The target is an SCP2 sterol-binding domain-containing protein from a Deltaproteobacteria bacterium.

Target sequence: MAEPLSVKPIFEAMPFSLNKEAVKEAAAVYQFNLSGEGGGQFVVAIKNGACTVQEGVTPAPDATISAAAADYLSVVTGAVPFGLAYINGRLKVEGDLRLVLRLGTYFAPQS

Starting antibody Fv, with heavy (HC) and light (LC) chains each numbered sequentially: VH: EVQLQESGPSLVKPSQTLSLTCSVTGDSVTIVAWNWIRKFPGNKLEYMGYILSDDIIFYNPSLESRISITRDTSKNQYYLQLNSVTTEDTATYFCARNGGFLAFVYWGQGTTLTVSS VL: QAVVTQESALTTSPGETVTLTCRSSTGAVTIFNDANWVQEKPDHLFTGLIGGTSNRLPGVPARFSGSLIGDKAALTITGAQTEDEAIYFCALAYDPLRVFGGGTKLTVL

Folding the sequences together gives this model.
Amino acid sequence: MAEPLSVKPIFEAMPFSLNKEAVKEAAAVYQFNLSGEGGGQFVVAIKNGACTVQEGVTPAPDATISAAAADYLSVVTGAVPFGLAYINGRLKVEGDLRLVLRLGTYFAPQS
Amino acid sequence: EVQLQESGPSLVKPSQTLSLTCSVTGDSVTIVAWNWIRKFPGNKLEYMGYILSDDIIFYNPSLESRISITRDTSKNQYYLQLNSVTTEDTATYFCARNGGFLAFVYWGQGTTLTVSS
Amino acid sequence: QAVVTQESALTTSPGETVTLTCRSSTGAVTIFNDANWVQEKPDHLFTGLIGGTSNRLPGVPARFSGSLIGDKAALTITGAQTEDEAIYFCALAYDPLRVFGGGTKLTVL
């Protein structure tokens, strides 16, 4: 039975789920550090109306998001609002929090 | 494109278990949260809970002792069980699917269940 | 448990702008309450309108917008149409329970 706890498919889908109007003037590099089963490290770059995703780390992200993989999955699927996860410490942000708050708007609900 | 259809009995006796199925067509997204909501007579809505995976499930604390939400991904179906029902559980029951980080994007047509002796 | 309060009924006319509000018993509504708006038409036809306070959901007409106004979440219909006659519910998130308001019956005459 497949385990739906992996974050990798979510990241692989991001370039194809982009709300082009919302990202028209967006430019940011995000580092994700997602711990536990099904997690990983991912770099998401948004620039010129496009999104790229690579596994690994970058030396100078504009923001870093850290969470347990299960908590991240709960947030990106709308089960748990981002703001509540953040203020309750289930999701940590380093760097520009405003860029992280805007990130959700870039990936409008076609997926 | 995405369509949700609730099904189950329309009448259940007090103290029995209510069991409902949400059948999904037109969608193969594998990582998405599914919600159960009910509407009582008098237009009152209650959020019952969600399932994201077999290991990530939330129940409204008011129902926690009686509710179970499960799924069968091979059938693309989501299930609601509510034990020990009373007439106060009479409602129209809906499944609703999130879309990305946004809640309640797609709704089923609802199924009305009456609890009566 | 938190109580979410909405106007019980509002009346508007075609072409008018109407604003529905959503208040929390626990204090001011903020972006952390993740306000959600849904429309119910006859025969239990529910349609999601707004999520995350201000994000218009797929297929929702541009006349619908969500915002925070003062201490409340708000749904604004700019240029109401007769087909907008419906019951509108808001939902607010409270770690991680979502609580629905009592609904606003909007009449368009």
């Amino acid at each position: 039975m497949a385990e739906p706890l992996s974050v990798k498919p979510i990241f692989e889908a991001m370039p194809f789920s982009l709300n082009k109007e919302a990202v028209k003037e967006a430019a940011a590099v995000y580092q994700f550090n997602l711990s536990g089963e099904g997690g990983g490290q991912f770099v998401v770059a948004i620039k010129n109306g496009a999104c790229t995703v690579q596994e690994g780390v970058t030396p100078a992200p504009d923001a870093t998001i850290s969470a347990a993989a299960a908590d991240y999955l709960s947030v990106v699927t709308g089960a748990v609002p981002f703001g509540l996860a953040y203020i309750n410490g289930r999701l940590k942000v380093e760097g520009d929090l405003r860029l992280v708050l805007r990130l959700g708007t870039y990936f409008a609900p076609q997926s | 494109e995405v369509q949700l259809q609730e099904s189950g009995p329309s009448l259940v006796k007090p103290s029995q278990t209510l069991s409902l199925t949400c059948s999904v067509t037109g969608d193969s997204v594998t990582i998405v949260a599914w919600n159960w909501i009910r509407k009582f007579p008098g237009n009152k809505l209650e959020y019952m809970g969600y399932i994201l995976s077999d290991d990530i499930i939330f129940y409204n604390p008011s129902l926690e002792s009686r509710i179970s939400i499960t799924r069968d991904t091979s059938k693309n179906q989501y299930y609601l069980q509510l034990n020990s029902v009373t007439t106060e559980d009479t409602a129209t029951y809906f499944c609703a699917r999130n879309g990305g980080f946004l809640a309640f994007v797609y709704w089923g047509q609802g199924t009305t269940l009456t609890v009566s002796s | 448990q938190a109580v979410v309060t909405q106007e019980s009924a509002l009346t508007t006319s075609p072409g008018e702008t109407v604003t529905l509000t959503c208040r929390s018993s626990t204090g001011a509504v903020t972006i952390f309450n993740d306000a959600n708006w849904v429309q119910e038409k006859p025969d239990h036809l529910f349609t999601g309108l707004i999520g995350g306070t201000s994000n218009r959901l797929p297929g929702v007409p541009a006349r619908f917008s969500g915002s925070l106004i003062g201490d409340k979440a708000a749904l604004t219909i700019t240029g109401a149409q007769t087909e907008d006659e419906a019951i509108y519910f808001c939902a607010l998130a409270y770690d991680p329970l979502r609580v629905f308001g009592g609904g606003t019956k909007l009449t368009v005459l």

All structures here are computed, and every change in binding is a prediction rather than a measurement.

Trial 1 makes HC A33V, and predicted binding is much weaker. In CDR-H1, A33 only grazes target T77 and A79, and with valine the model finds no reliable placement for the antibody. A light contact need not mean spare room: the branched side chain probably crowds the target.

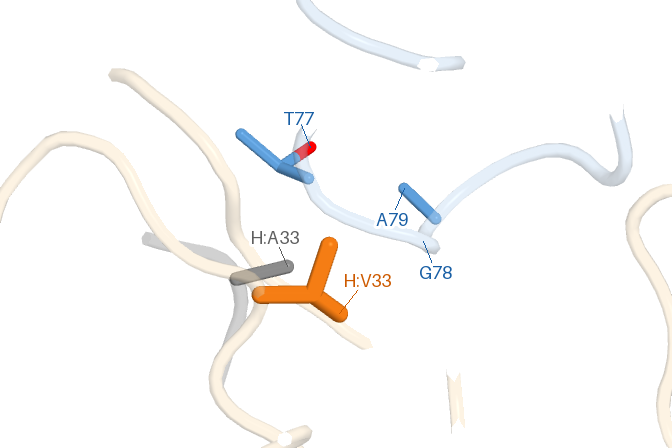
HC A33V is overlaid on the earlier pose near target T77, G78 and A79, with the old side chain gray, the new one orange and target residues blue. Each close-up shows one of several predicted models, with close polar atoms joined by dashes; the discussion ignores those that don't recur across predictions.

Trial 2 tests LC F32P, with a strongly negative predicted effect. The CDR-L1 phenylalanine rests against target G83 and I87, while the proline variant has no dependable pose. Proline offers less hydrophobic surface and constrains the backbone, and either could be responsible. The starting design remains the parent sequence.

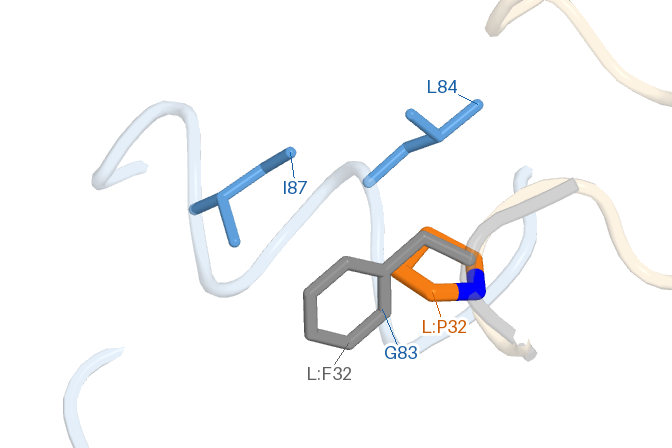
LC F32P is overlaid on the earlier pose beside target G83, L84 and I87.

Trial 3 combines HC W34I + HC D55R + LC F32I, and predicted binding is stronger. Neither HC position holds a steady target contact before or after. LC I32 keeps the packing against target G83 and I87 and adds L84, a natural partner for an aliphatic side chain. The gain cannot be assigned to any one mutation, and all three enter the parent sequence.

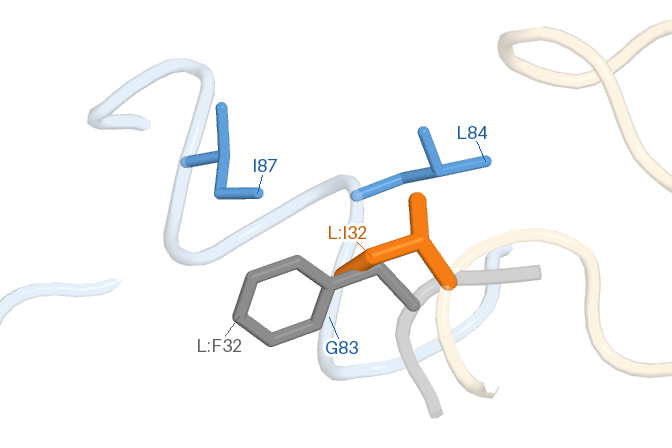
LC F32I is shown with target G83, L84 and I87.

In trial 4, HC L102F leaves predicted binding about the same. Both side chains lie against target P109, so this CDR-H3 position appears to accept either hydrophobic shape. Neighboring HC F101 loses its backbone hydrogen bond to target V76, with no evident net cost. Leucine stays.

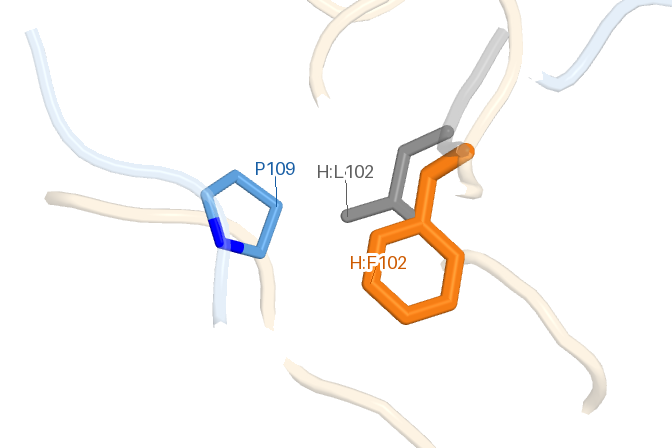
HC L102F is shown with target P109.

With HC N98I + HC L102I + LC D95Q in trial 5, the antibody is far less likely to bind, by the model. No trustworthy pose emerges. In the parent sequence, HC N98 hydrogen-bonds to the backbone of target T77 and G78, HC L102 packs against P109, and LC D95 brushes L84 and N88. An isoleucine side chain cannot make those hydrogen bonds, so N98I is a plausible cause, though it is not tested alone.

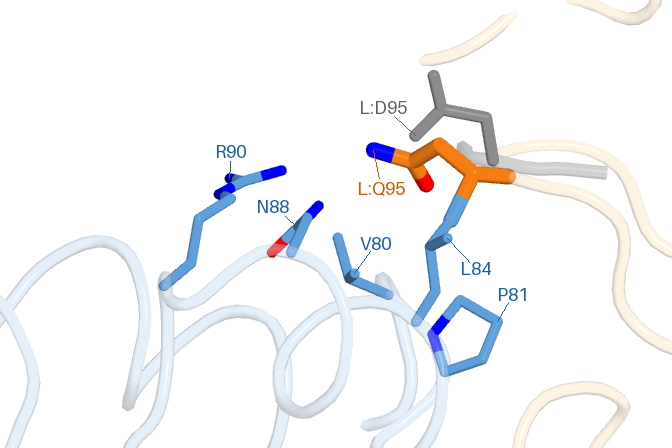
LC D95Q is shown with target V80, P81, L84, N88 and R90.

Trial 6 introduces LC D34Y, and predicted binding weakens sharply. The short CDR-L1 aspartate sits against target P81, and with tyrosine the model cannot settle on a complex. Rings often pack well on proline, but this one may be too bulky for the space.

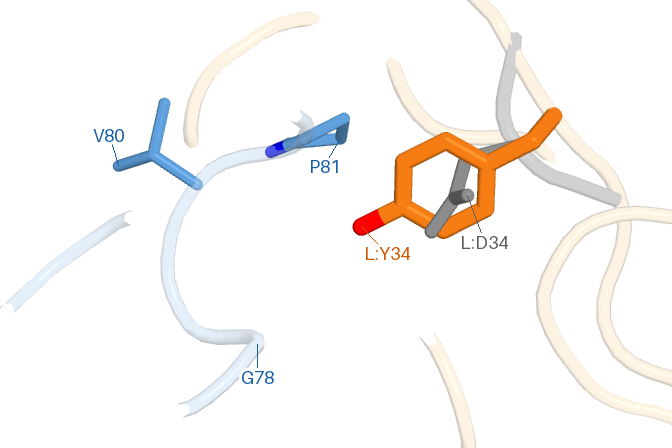
LC D34Y is overlaid on the earlier pose near target G78, V80 and P81.

For HC G99S in trial 7, the predicted effect is positive. Serine, like glycine, only skims target P109, and HC F101 loses its packing against V76, so the contacts do not explain the gain. Serine may make CDR-H3 less flexible. It joins the parent sequence.

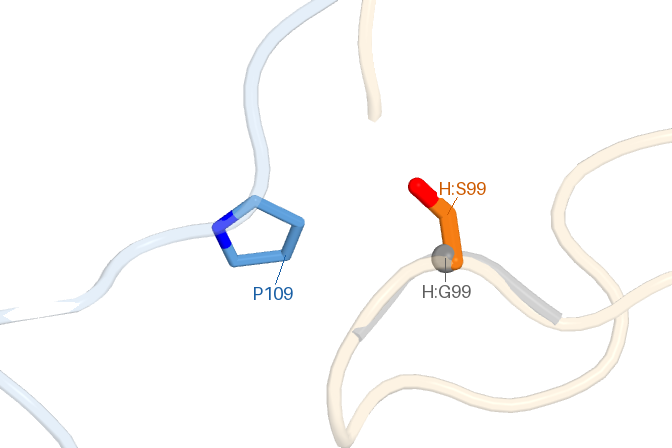
HC G99S is shown with target P109.

Trial 8 makes HC G100M, and the antibody is more likely to bind, by the model. Glycine's backbone hydrogen bond to target G78 gives way to side-chain packing against M14, S17, V76 and F107. Nearby, HC N98 gains packing against target G78, and HC F101 against V75 and V76. The long, flexible methionine seems to fill a largely hydrophobic patch that glycine leaves uncovered. M100 is carried forward.

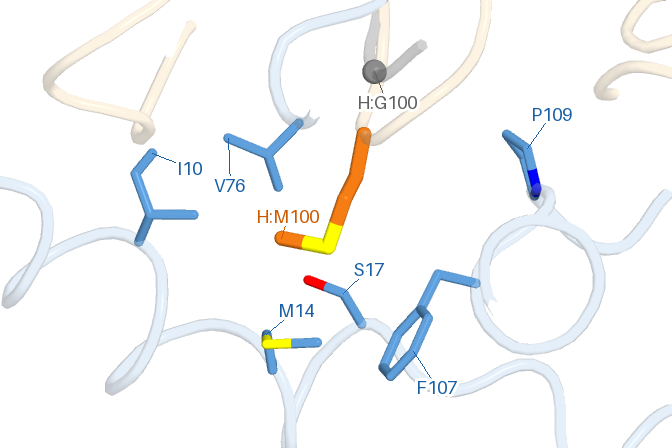
HC G100M is shown with target I10, M14, S17, V76, F107 and P109.

Trial 9 restores phenylalanine with LC I32F, and predicted binding is essentially unchanged. The ring keeps target G83 and I87 but loses L84, while elsewhere HC R71 forms a salt bridge with target E3. Either hydrophobic residue serves in this background, which cautions against crediting isoleucine for trial 3. The parent sequence keeps I32.

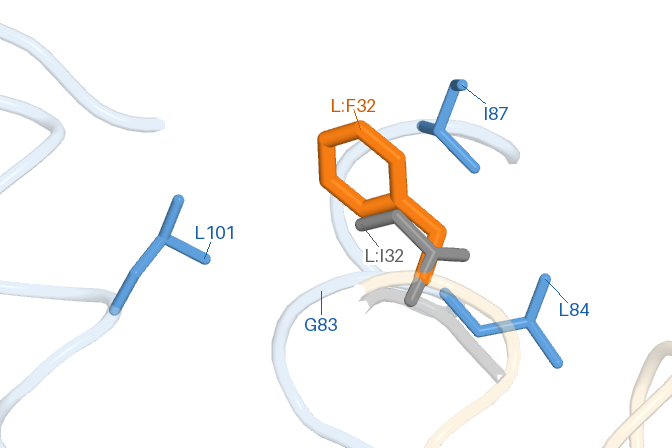
LC I32F is shown with target G83, L84, I87 and L101.

In trial 10, LC R56N has a roughly neutral predicted effect. The CDR-L2 arginine has only a glancing contact with target P109, and asparagine has no steady one. Neither its length nor its charge seems important to the interface, and the mutation is not kept.

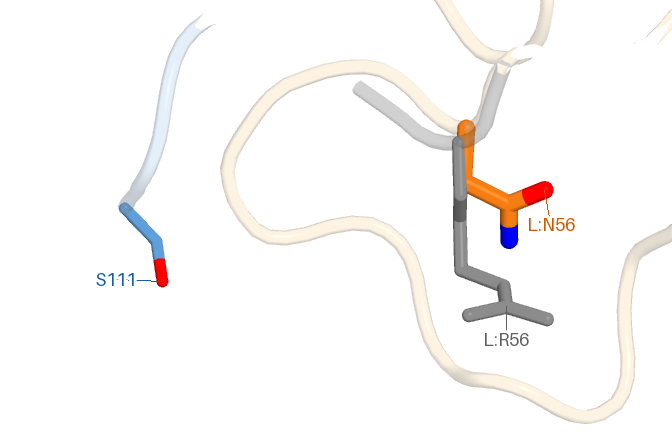
LC R56N is shown with target S111.

Trial 11 tries LC P58V, and predicted binding hardly moves. Proline packs against target P109, whereas valine lightly touches P109, Q110 and S111. Close packing from this position onto the target's tail appears dispensable. P58 is retained.

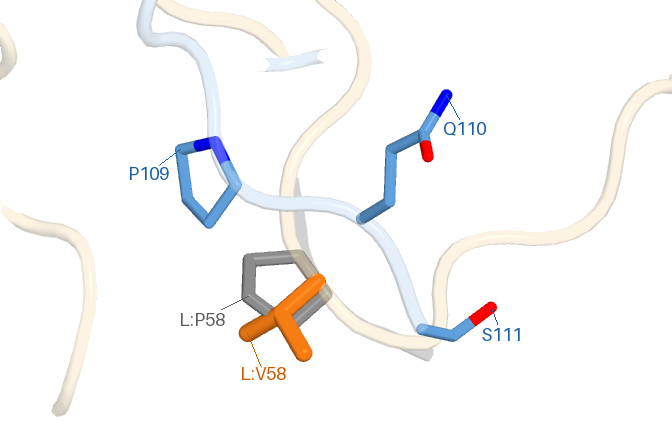
LC P58V is shown with target P109, Q110 and S111.

Trial 12 brings HC Y50F + HC I56S + LC D34F, and predicted binding is much weaker. HC F50 still packs against target A79, and LC F34 against P81. In CDR-H2, however, serine gives up the hold of I56 on target L5, A70 and L73 and only grazes S74. HC I31, L52 and S53 pick up L5, but the parent sequence's salt bridge from HC R55 to target E37 is lost, as is LC D95's packing on N88. Lost hydrophobic contact is one likely cause, and trial 6 also makes the ring at LC 34 suspect.

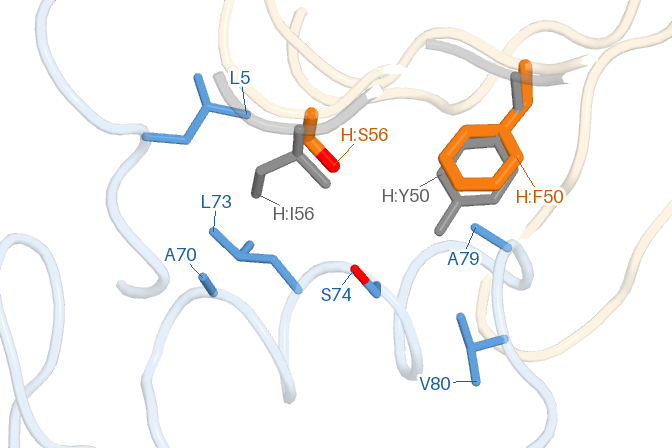
HC I56S and HC Y50F are shown with target L5, A70, L73, S74, A79 and V80.

For HC Y50R + HC L52F + LC L57I in trial 13, the predicted effect is large and negative. HC R50 keeps the packing on target A79 and adds a hydrogen bond to its backbone. HC F52 keeps T77 but loses L73, and LC 57 has no steady contact either way. The pose shifts: HC M100, F101 and Y106 gain target I10, Y72 and P109 respectively, while HC I56 leaves A70 and L73 and the R55 salt bridge breaks. The new contacts apparently cannot make up for dislodging CDR-H2.

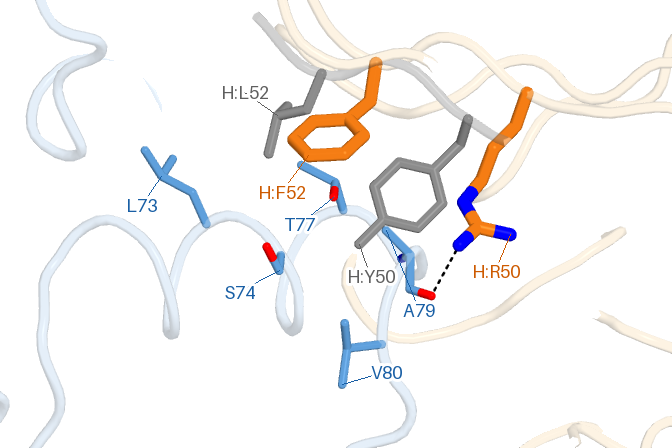
HC L52F and HC Y50R are shown with target L73, S74, T77, A79 and V80.

Trial 14 combines HC I56D + HC S99G + LC D95E, and the antibody is less likely to bind, by the model. Like serine before it, aspartate at HC 56 leaves the hydrophobic patch and only brushes target S74, while S99G undoes an earlier gain. In CDR-L3, the longer E95 trades its predecessor's hydrogen bond to target N88 for packing on L84 and a salt bridge with R90. HC I31 gains target L5, but HC R55 loses E37, HC F101 loses F107 and LC R98 loses P81. With these losses alongside it, the new salt bridge's own value is unknown.

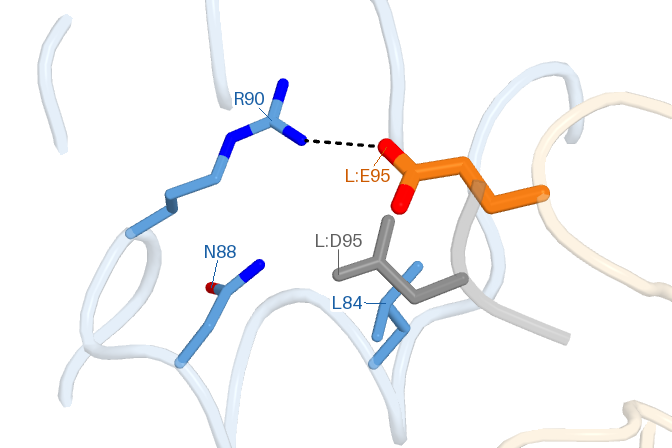
LC D95E is shown with target L84, N88 and R90.

With HC I31L + HC R55K + LC R98F in trial 15, predicted binding is weaker. HC L31 keeps target L73 but loses I10, HC K55 does not maintain the salt bridge to E37, and HC I56 loses L73. LC F98 cannot reproduce arginine's hydrogen bond to the target G78 backbone and only skims A79 and P81. Any of these could contribute, since even similar side chains differ in shape and reach.

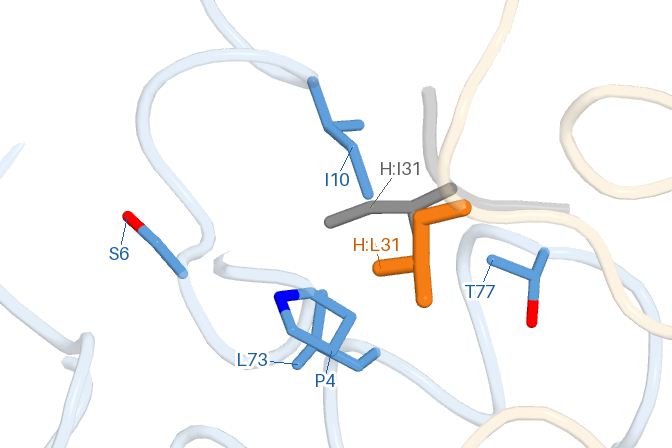
HC I31L is shown with target P4, S6, I10, L73 and T77.

Trial 16 makes HC N98V + LC A93V + LC D95N, and the predicted effect is strongly negative. The model again finds no reliable complex. As in trial 5, a hydrophobic residue removes HC N98's means of bonding to the target T77 and G78 backbone, and LC D95, here bonded to N88, changes too. Valine may also crowd target P81 where LC A93 fits. The causes cannot be separated.

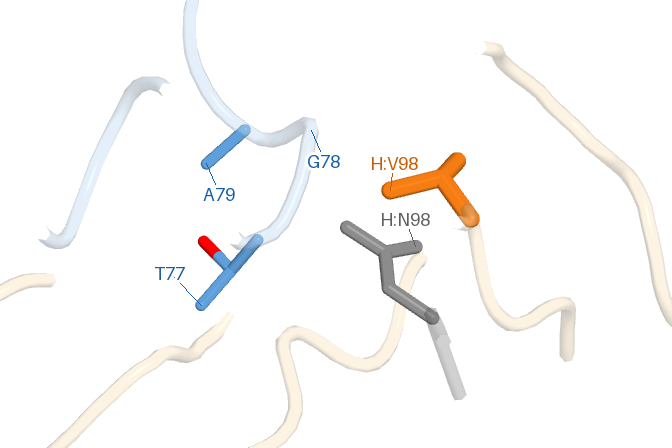
HC N98V is shown with target T77, G78 and A79.

The best design is the parent sequence from trial 8, carrying HC W34I + HC D55R + HC G99S + HC G100M + LC F32I. Its predicted binding is much stronger than the starting design's, and its interface is modelled with confidence.

Final sequence: VH: EVQLQESGPSLVKPSQTLSLTCSVTGDSVTIVAINWIRKFPGNKLEYMGYILSDRIIFYNPSLESRISITRDTSKNQYYLQLNSVTTEDTATYFCARNSMFLAFVYWGQGTTLTVSS VL: QAVVTQESALTTSPGETVTLTCRSSTGAVTIINDANWVQEKPDHLFTGLIGGTSNRLPGVPARFSGSLIGDKAALTITGAQTEDEAIYFCALAYDPLRVFGGGTKLTVL

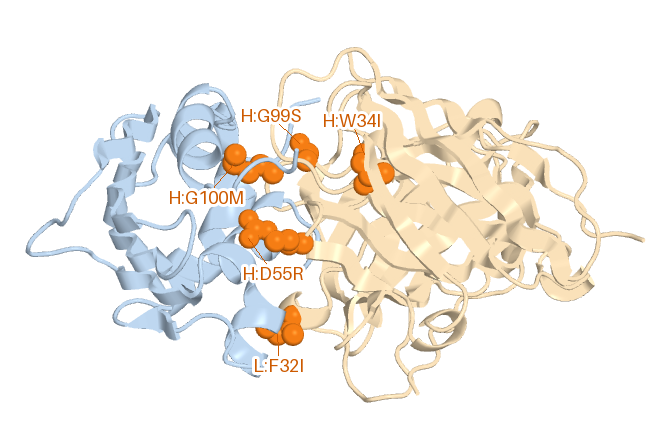
The final complex has the target in pale blue, the antibody in pale orange and side chains that differ from the start as orange spheres.

The predictions favor a binder that meets the target's T77 to P81 stretch with polar and compact side chains and covers the surrounding hydrophobic surface. HC N98 and LC R98 supply hydrogen bonds to the target backbone, and HC Y50 rests on target A79. In CDR-H3, the model favors serine at 99 and a long hydrophobic residue at 100, reaching target M14, V76 and F107, with F101 packed alongside. Aliphatic HC I31, L52 and I56 cover the surface around target L73, and LC 32 takes isoleucine or phenylalanine against G83 and I87. HC R55 and LC D95 pair with target E37 and N88, though their individual worth is untested. HC 102, LC 56 and LC 58, near target P109, tolerate the single mutations tried.

The predictions argue against added bulk at HC 33, a ring at LC 34 and proline at LC 32. On the less certain evidence of combined mutations, they also disfavor hydrophobic replacements for HC N98 or LC R98, small polar residues at HC 56, and changes at HC 50 and 52 that displace CDR-H2.